Side-chain swaps in a minibinder against a Marinomonas STAS protein

The target is the sulfate transporter/antisigma-factor antagonist STAS from Marinomonas.

Target sequence: MINCVKRDGVATIEIQGAFDFSCHKGFTEAIEKLKAEEVVRVDLSQTTYLDSSALGMLILLRDHVKVVNGSVVLFSPDETVNNALKMANFDRLFKIER

Starting minibinder sequence: MSAKEKRADELVQIAEIAKKGKETGLADKIIDEFFAEYKKNGTISKAEVRKILEKYRDRLGIESPKIFDALVDARHNDFLHWARNN

Folding the sequences together gives this model.
Amino acid sequence: MINCVKRDGVATIEIQGAFDFSCHKGFTEAIEKLKAEEVVRVDLSQTTYLDSSALGMLILLRDHVKVVNGSVVLFSPDETVNNALKMANFDRLFKIER
Amino acid sequence: MSAKEKRADELVQIAEIAKKGKETGLADKIIDEFFAEYKKNGTISKAEVRKILEKYRDRLGIESPKIFDALVDARHNDFLHWARNN
């Protein structure tokens, strides 16, 4: 389940459960709602799994946000999700906050 | 290049292919074909995933046989993980 909330110039995309290929419609809709926020936060605190297509969705978000001079932060991945991100060297591509 | 670095590079390239597939609409077509095979057979084999992806390889710009093999593995694993949990 994907939810997008905006507060204080920060948009937060919340991902509950598996972040997998079935999320791409909801994730694309969240991207389309962005209005040049300075920071877009991807809240992974309730994310249980991340598949290889989700990595592509994160790159899509980063590229979209860069066009409008924003930045993307990945927030609070658990060990499983963080390990998947690190295997792809996404800790070099994204700021990851715990 | 270490094995860890080679694997990370493969994963980044697979992620870029997924992004291109979404941008071009091909990802939806590929997923629909996976579902069609899954509904017909109750599962999908790696060979069936490869056969489907081969139709789109040129349009996705995948020239490396090694990257294509890694993509087949990744899409097969992604779909089976989804199927086991849904």

All structures here, and every call on whether a swap tightens, weakens or maintains binding, come from computation rather than measurement.

Trial 1 makes the swap A8M in the binder's first helix, where Ala8 rests against target Ala88 and Asn89. The variant is predicted to bind much more weakly than the parent sequence, the best design so far. Met8 meets target Met87 instead, and binder Lys19 picks up target Ile59. The long side chain probably cannot fit where the methyl group sits.

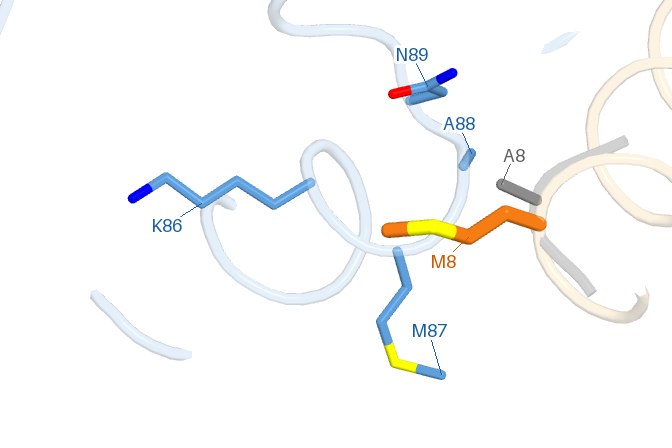
A8M beside target Met87, Ala88 and Asn89, with the old side chain in gray, the new one in orange and target residues in blue. Each close-up shows one of several predicted models, with close polar atoms joined by dashes; the text counts only contacts that most of the models share.

Trial 2 is D78I, in the fourth helix. Binder Asp78 lies against target Asp51, despite their like charges, and hydrogen-bonds to target Ser52, including its backbone. Predicted binding is far weaker, and the variant cannot be placed reliably on the target. Isoleucine removes the charge conflict but cannot make those hydrogen bonds, which seem to matter more.

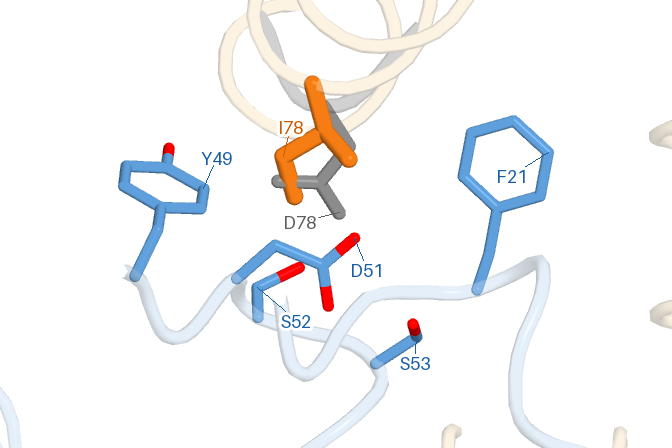
D78I laid onto the parent's pose, near target Asp51, Ser52 and Ser53.

Trial 3, A15V, changes a first-helix alanine that sits against target Leu55. This design is predicted to bind far more weakly. No dependable bound arrangement emerges, but a plausible cause is that branched valine needs more room and suits a helix less well.

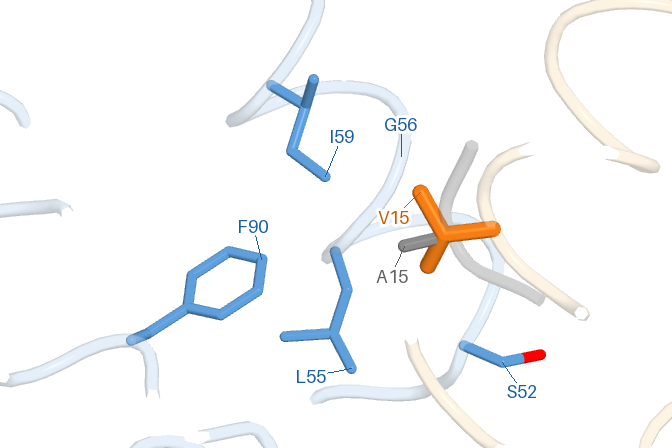
A15V with target Leu55, Gly56, Ile59 and Phe90.

Trial 4 tests H81N in the fourth helix, where the histidine leans on target Tyr49. Binding is expected to be much weaker. Asn81 still touches the tyrosine and even adds a hydrogen bond to it, which apparently does not replace what the histidine ring provides.

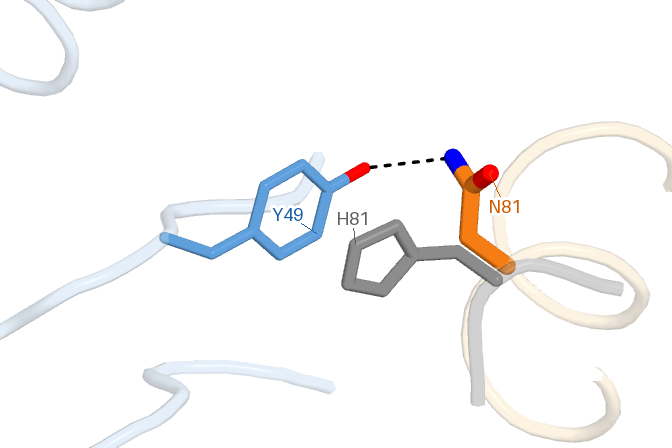
H81N next to target Tyr49.

In trial 5, F79N replaces a fourth-helix phenylalanine in contact with target Phe21. The prediction is a large loss of affinity. Asn79 still reaches Phe21, as binder Asp78 now does, and binder Ile31 gains target His24. A small polar amide is probably a poor partner for that nonpolar ring.

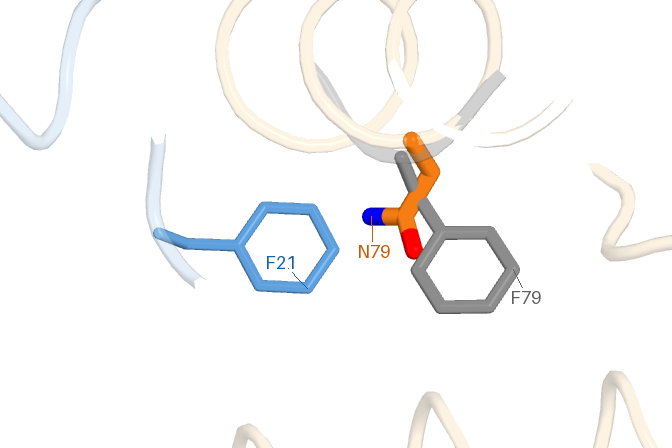
F79N next to target Phe21.

Trial 6, R75Q, alters the fourth-helix arginine that hydrogen-bonds to target Ser52. The binder is predicted to hold on much more weakly. Gln75 has no stable partner, and contacts also disappear between binder Ala8 and target Ala88, and between binder Lys22 and target Thr28. Glutamine may be too short to reach the serine.

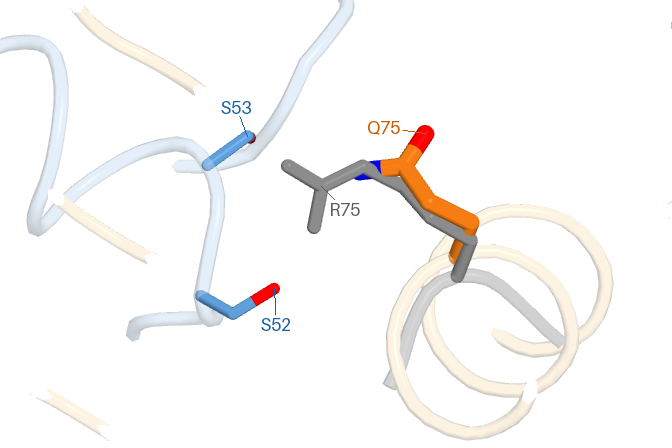
R75Q with target Ser52 and Ser53.

Trial 7 introduces K19M in the first helix. Binder Lys19 lies along target Leu60 and forms a salt bridge with target Asp63. Modelled binding weakens sharply. Met19 instead touches target His24, Ser53, Gly56 and Met57, and several other contacts shift, suggesting that the binder settles differently without this polar link.

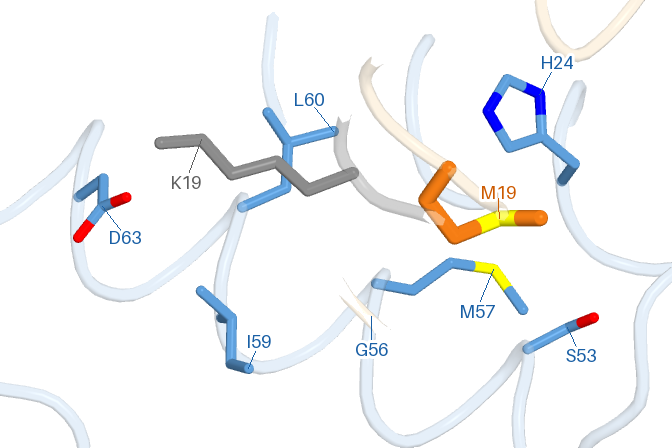
K19M among target His24, Ser53, Gly56, Met57, Leu60 and Asp63.

Trial 8 is E16P, at a first-helix glutamate that touches target Ile59. The variant is predicted to bind far more weakly, and its position on the target is uncertain. Proline lacks the backbone NH needed for helical hydrogen bonding, so it likely distorts a helix that supplies much of the interface.

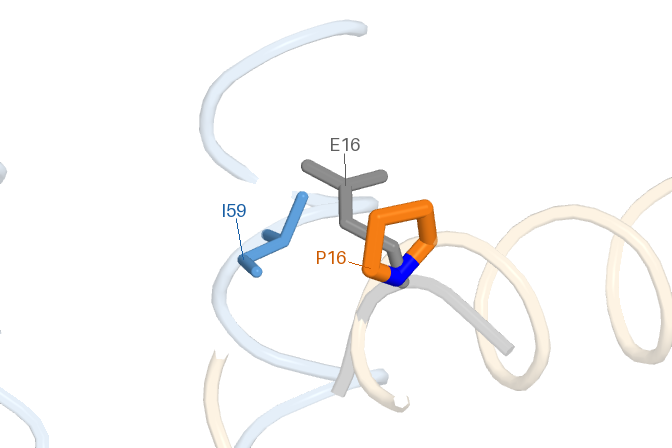
E16P next to target Ile59.

Trial 9 makes W82D in the fourth helix, where the tryptophan lies against target Phe21. Computed affinity drops steeply, with no trustworthy model of the complex. Putting a small charged group in place of a broad ring presumably strips the phenylalanine of nonpolar cover.

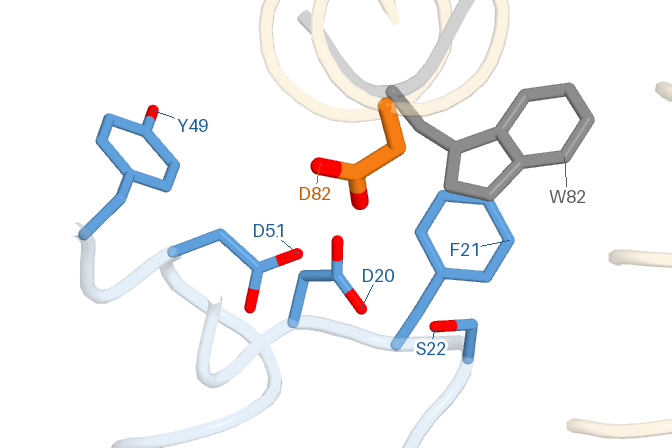
W82D laid onto the parent's pose, near target Asp20, Phe21 and Ser22.

Trial 10, A8G, removes the binder methyl group that meets target Ala88 and Asn89. The design is predicted to bind more weakly. Gly8 only grazes those residues and target Met87. Reduced packing and a more flexible helix may each carry a cost in this parent sequence.

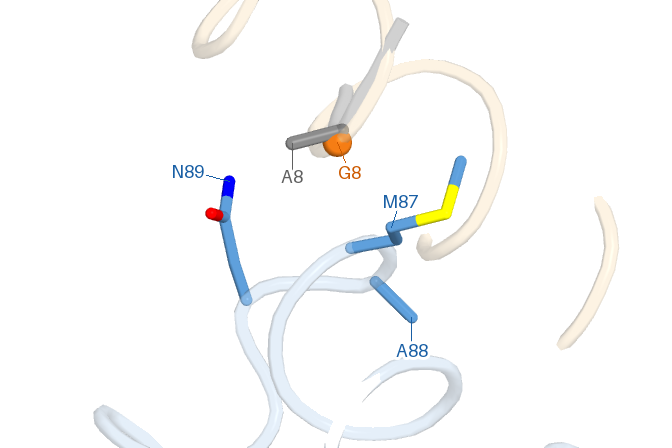
A8G with target Met87, Ala88 and Asn89.

Trial 11 tries W82F at the binder tryptophan beside target Phe21. Much weaker binding is predicted. Phe82 keeps that contact and adds target Ser22, so the contacts do not explain the loss. An aromatic ring alone appears to be insufficient here.

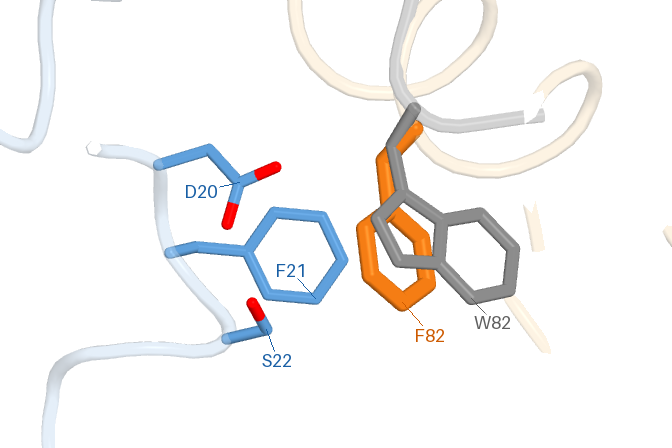
W82F with target Asp20, Phe21 and Ser22.

Trial 12 is V12L, at a first-helix valine that lightly brushes target Ala88 and Phe90. This variant is predicted to bind more tightly, and it becomes the parent sequence. Leu12 makes light contact with target Ile59, Phe90 and Leu93. Its extra reach may fill this hydrophobic patch better, and leucine also favors a helix more than valine does.

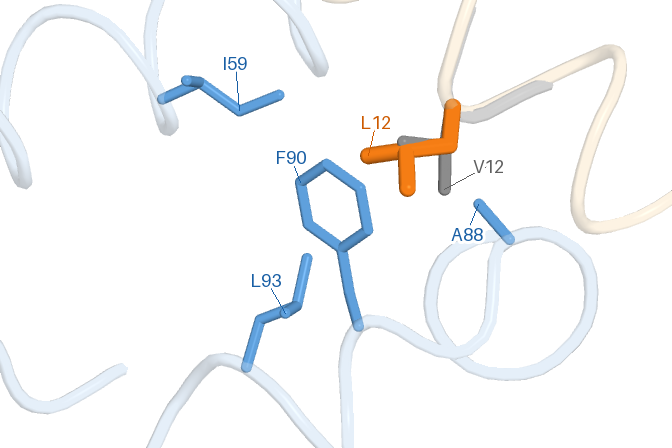
V12L among target Ile59, Ala88, Phe90 and Leu93.

Trial 13 applies F79L to the new parent sequence, changing a binder ring that contacts target Phe21. Predicted affinity falls a long way. Leu79 still touches Phe21, while binder Ile31 gains target His24, binder Arg75 gains target Ser53, and binder Glu23 loses target Leu60. Taken with F79N, this suggests that the site needs phenylalanine's size and flat shape as well as its nonpolar character.

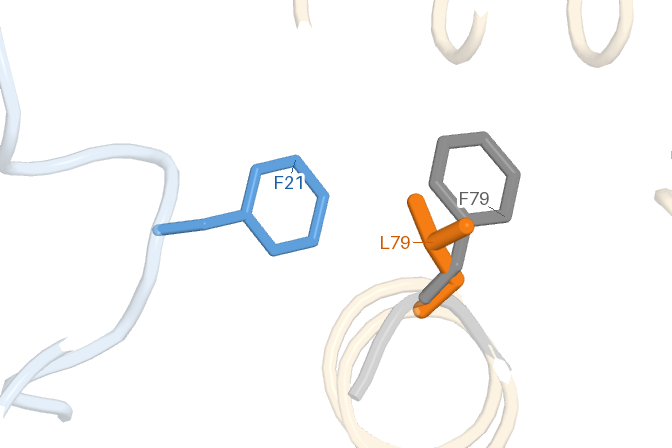
F79L next to target Phe21.

Trial 14, A8N, puts an amide in place of the binder alanine facing target Ala88 and Asn89. The result is predicted to bind much more weakly. Like methionine, Asn8 trades both partners for target Met87, which points to a lack of space whatever the polarity.

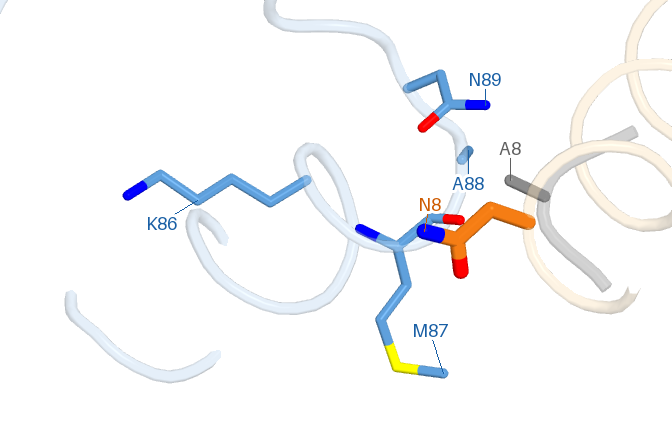
A8N with target Lys86, Met87, Ala88 and Asn89.

Trial 15 tests A18E in the first helix, where the alanine just skims target Ser53 and Gly56. Predicted binding is about the same, and the swap is not kept. Glu18 makes fuller contact with both residues, but the cost of partly burying a charge may cancel the benefit.

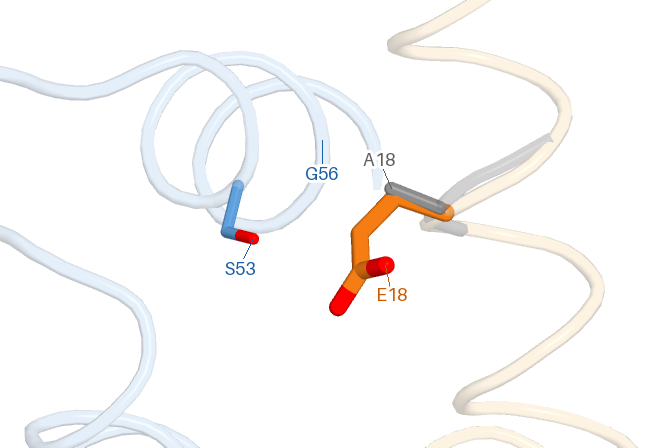
A18E with target Ser53 and Gly56.

Trial 16 repeats A8G, now with Leu12 in the binder, and Ala8 again starts against target Ala88 and Asn89. The variant is predicted to bind about as tightly as the parent sequence, which keeps its alanine. Gly8 makes the same faint contacts as before, but binder Ala15 gains target Phe90. That extra packing may offset the loss seen in trial 10.

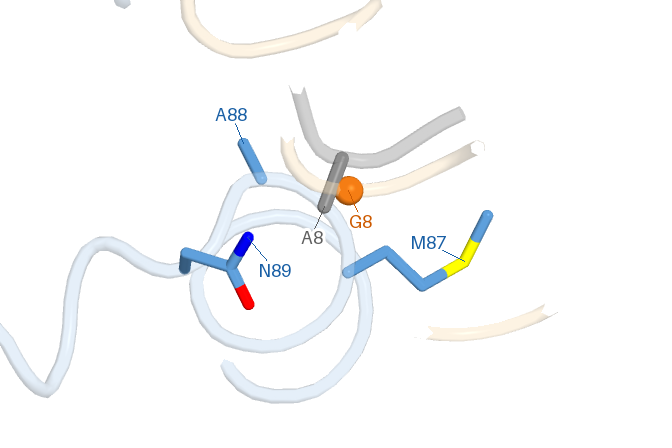
A8G in trial 16, with target Met87, Ala88 and Asn89.

Trial 17 is K19Q. In this parent sequence, binder Lys19 touches target Ile59 and Leu60 and pairs its charge with target Asp63. The swap is predicted to weaken binding. Gln19 has only a hydrogen bond to Asp63, and binder Glu16 loses Ile59. A neutral amide seems to replace just part of what lysine's charge and long chain provide.

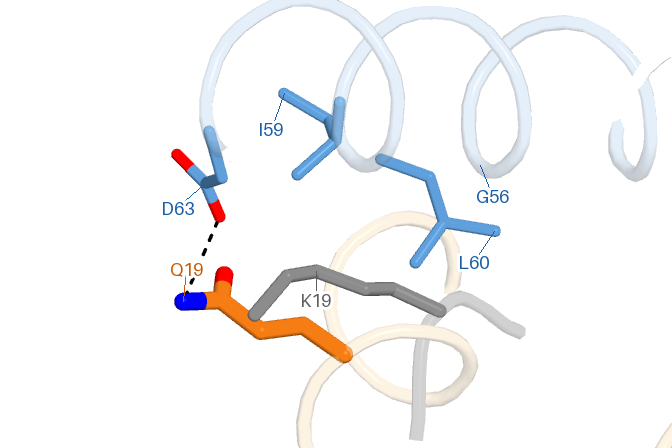
K19Q with target Gly56, Ile59, Leu60 and Asp63.

Trial 18 makes W82Y, at the binder tryptophan resting on target Phe21. Tighter binding is predicted, so the swap joins V12L in the parent sequence. Tyr82 contacts target Phe21 and Ser22, and binder Ala18 settles against target Ser53. Phenylalanine reaches the same two partners in trial 11, so a polar group on the ring, which tyrosine and tryptophan both have, may matter. However, no hydrogen bond from Tyr82 to the target is evident, and the two trials have different parents.

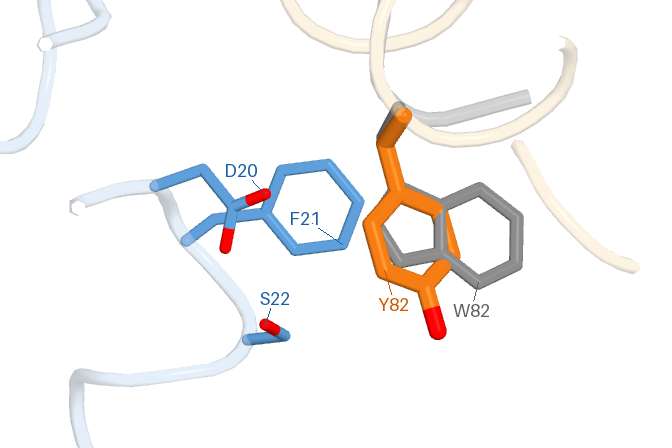
W82Y with target Asp20, Phe21 and Ser22.

Trial 19, H81W, enlarges the binder ring that lies against target Tyr49. The design is predicted to bind far more weakly. Trp81 keeps the tyrosine contact, but binder Lys22 loses target His24. The bulkier ring may nudge the binder out of place. Together with H81N, this suggests a close fit to histidine's size and shape.

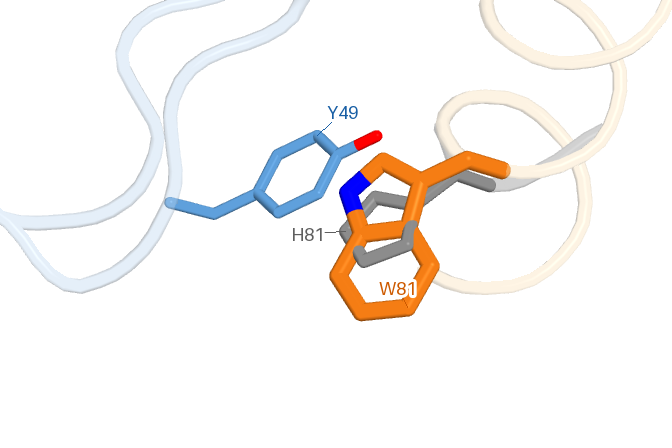
H81W next to target Tyr49.

The best design overall is that of trial 18, carrying V12L and W82Y. It is predicted to bind far more tightly than the starting minibinder, and its interface is modelled with confidence.

Final sequence: MSAKEKRADELLQIAEIAKKGKETGLADKIIDEFFAEYKKNGTISKAEVRKILEKYRDRLGIESPKIFDALVDARHNDFLHYARNN

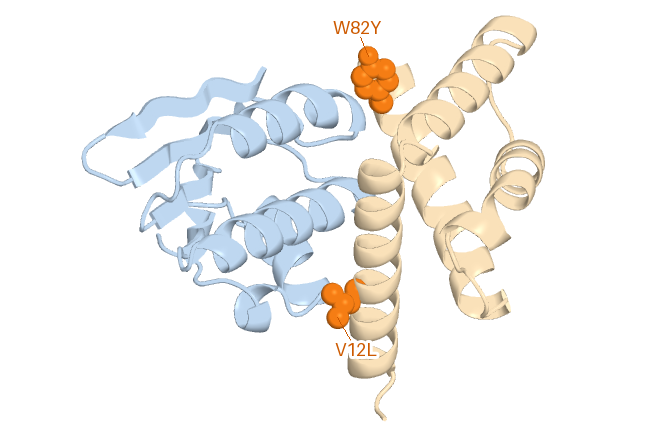
The whole final complex, with the target in pale blue, the binder in pale orange and the V12L and W82Y side chains as orange spheres.

The predictions favor a binder that surrounds target Phe21 with nonpolar side chains: Ile31 and Phe35 from the second helix, both untested, and Phe79 and Tyr82 from the fourth. Position 79 prefers phenylalanine to leucine or asparagine. Position 82 does best with tyrosine, then tryptophan, and poorly with phenylalanine or aspartate. Nearby, the models favor keeping binder Arg75 and Asp78 for their hydrogen bonds to target Ser52, and binder His81 against target Tyr49.

Along the binder's first helix, the predictions favor leucine at 12, pointing toward target Ile59, Phe90 and Leu93, and lysine at 19, paired with target Asp63. Alanine suits position 8, beside target Ala88 and Asn89, and position 15, beside target Leu55. Glutamate at 18 is tolerated, as is glycine at 8 when Leu12 is present, though neither brings a gain. The predictions argue against larger side chains at 8 or 15, proline at 16, and neutral replacements for the charged residues at 19, 75 and 78.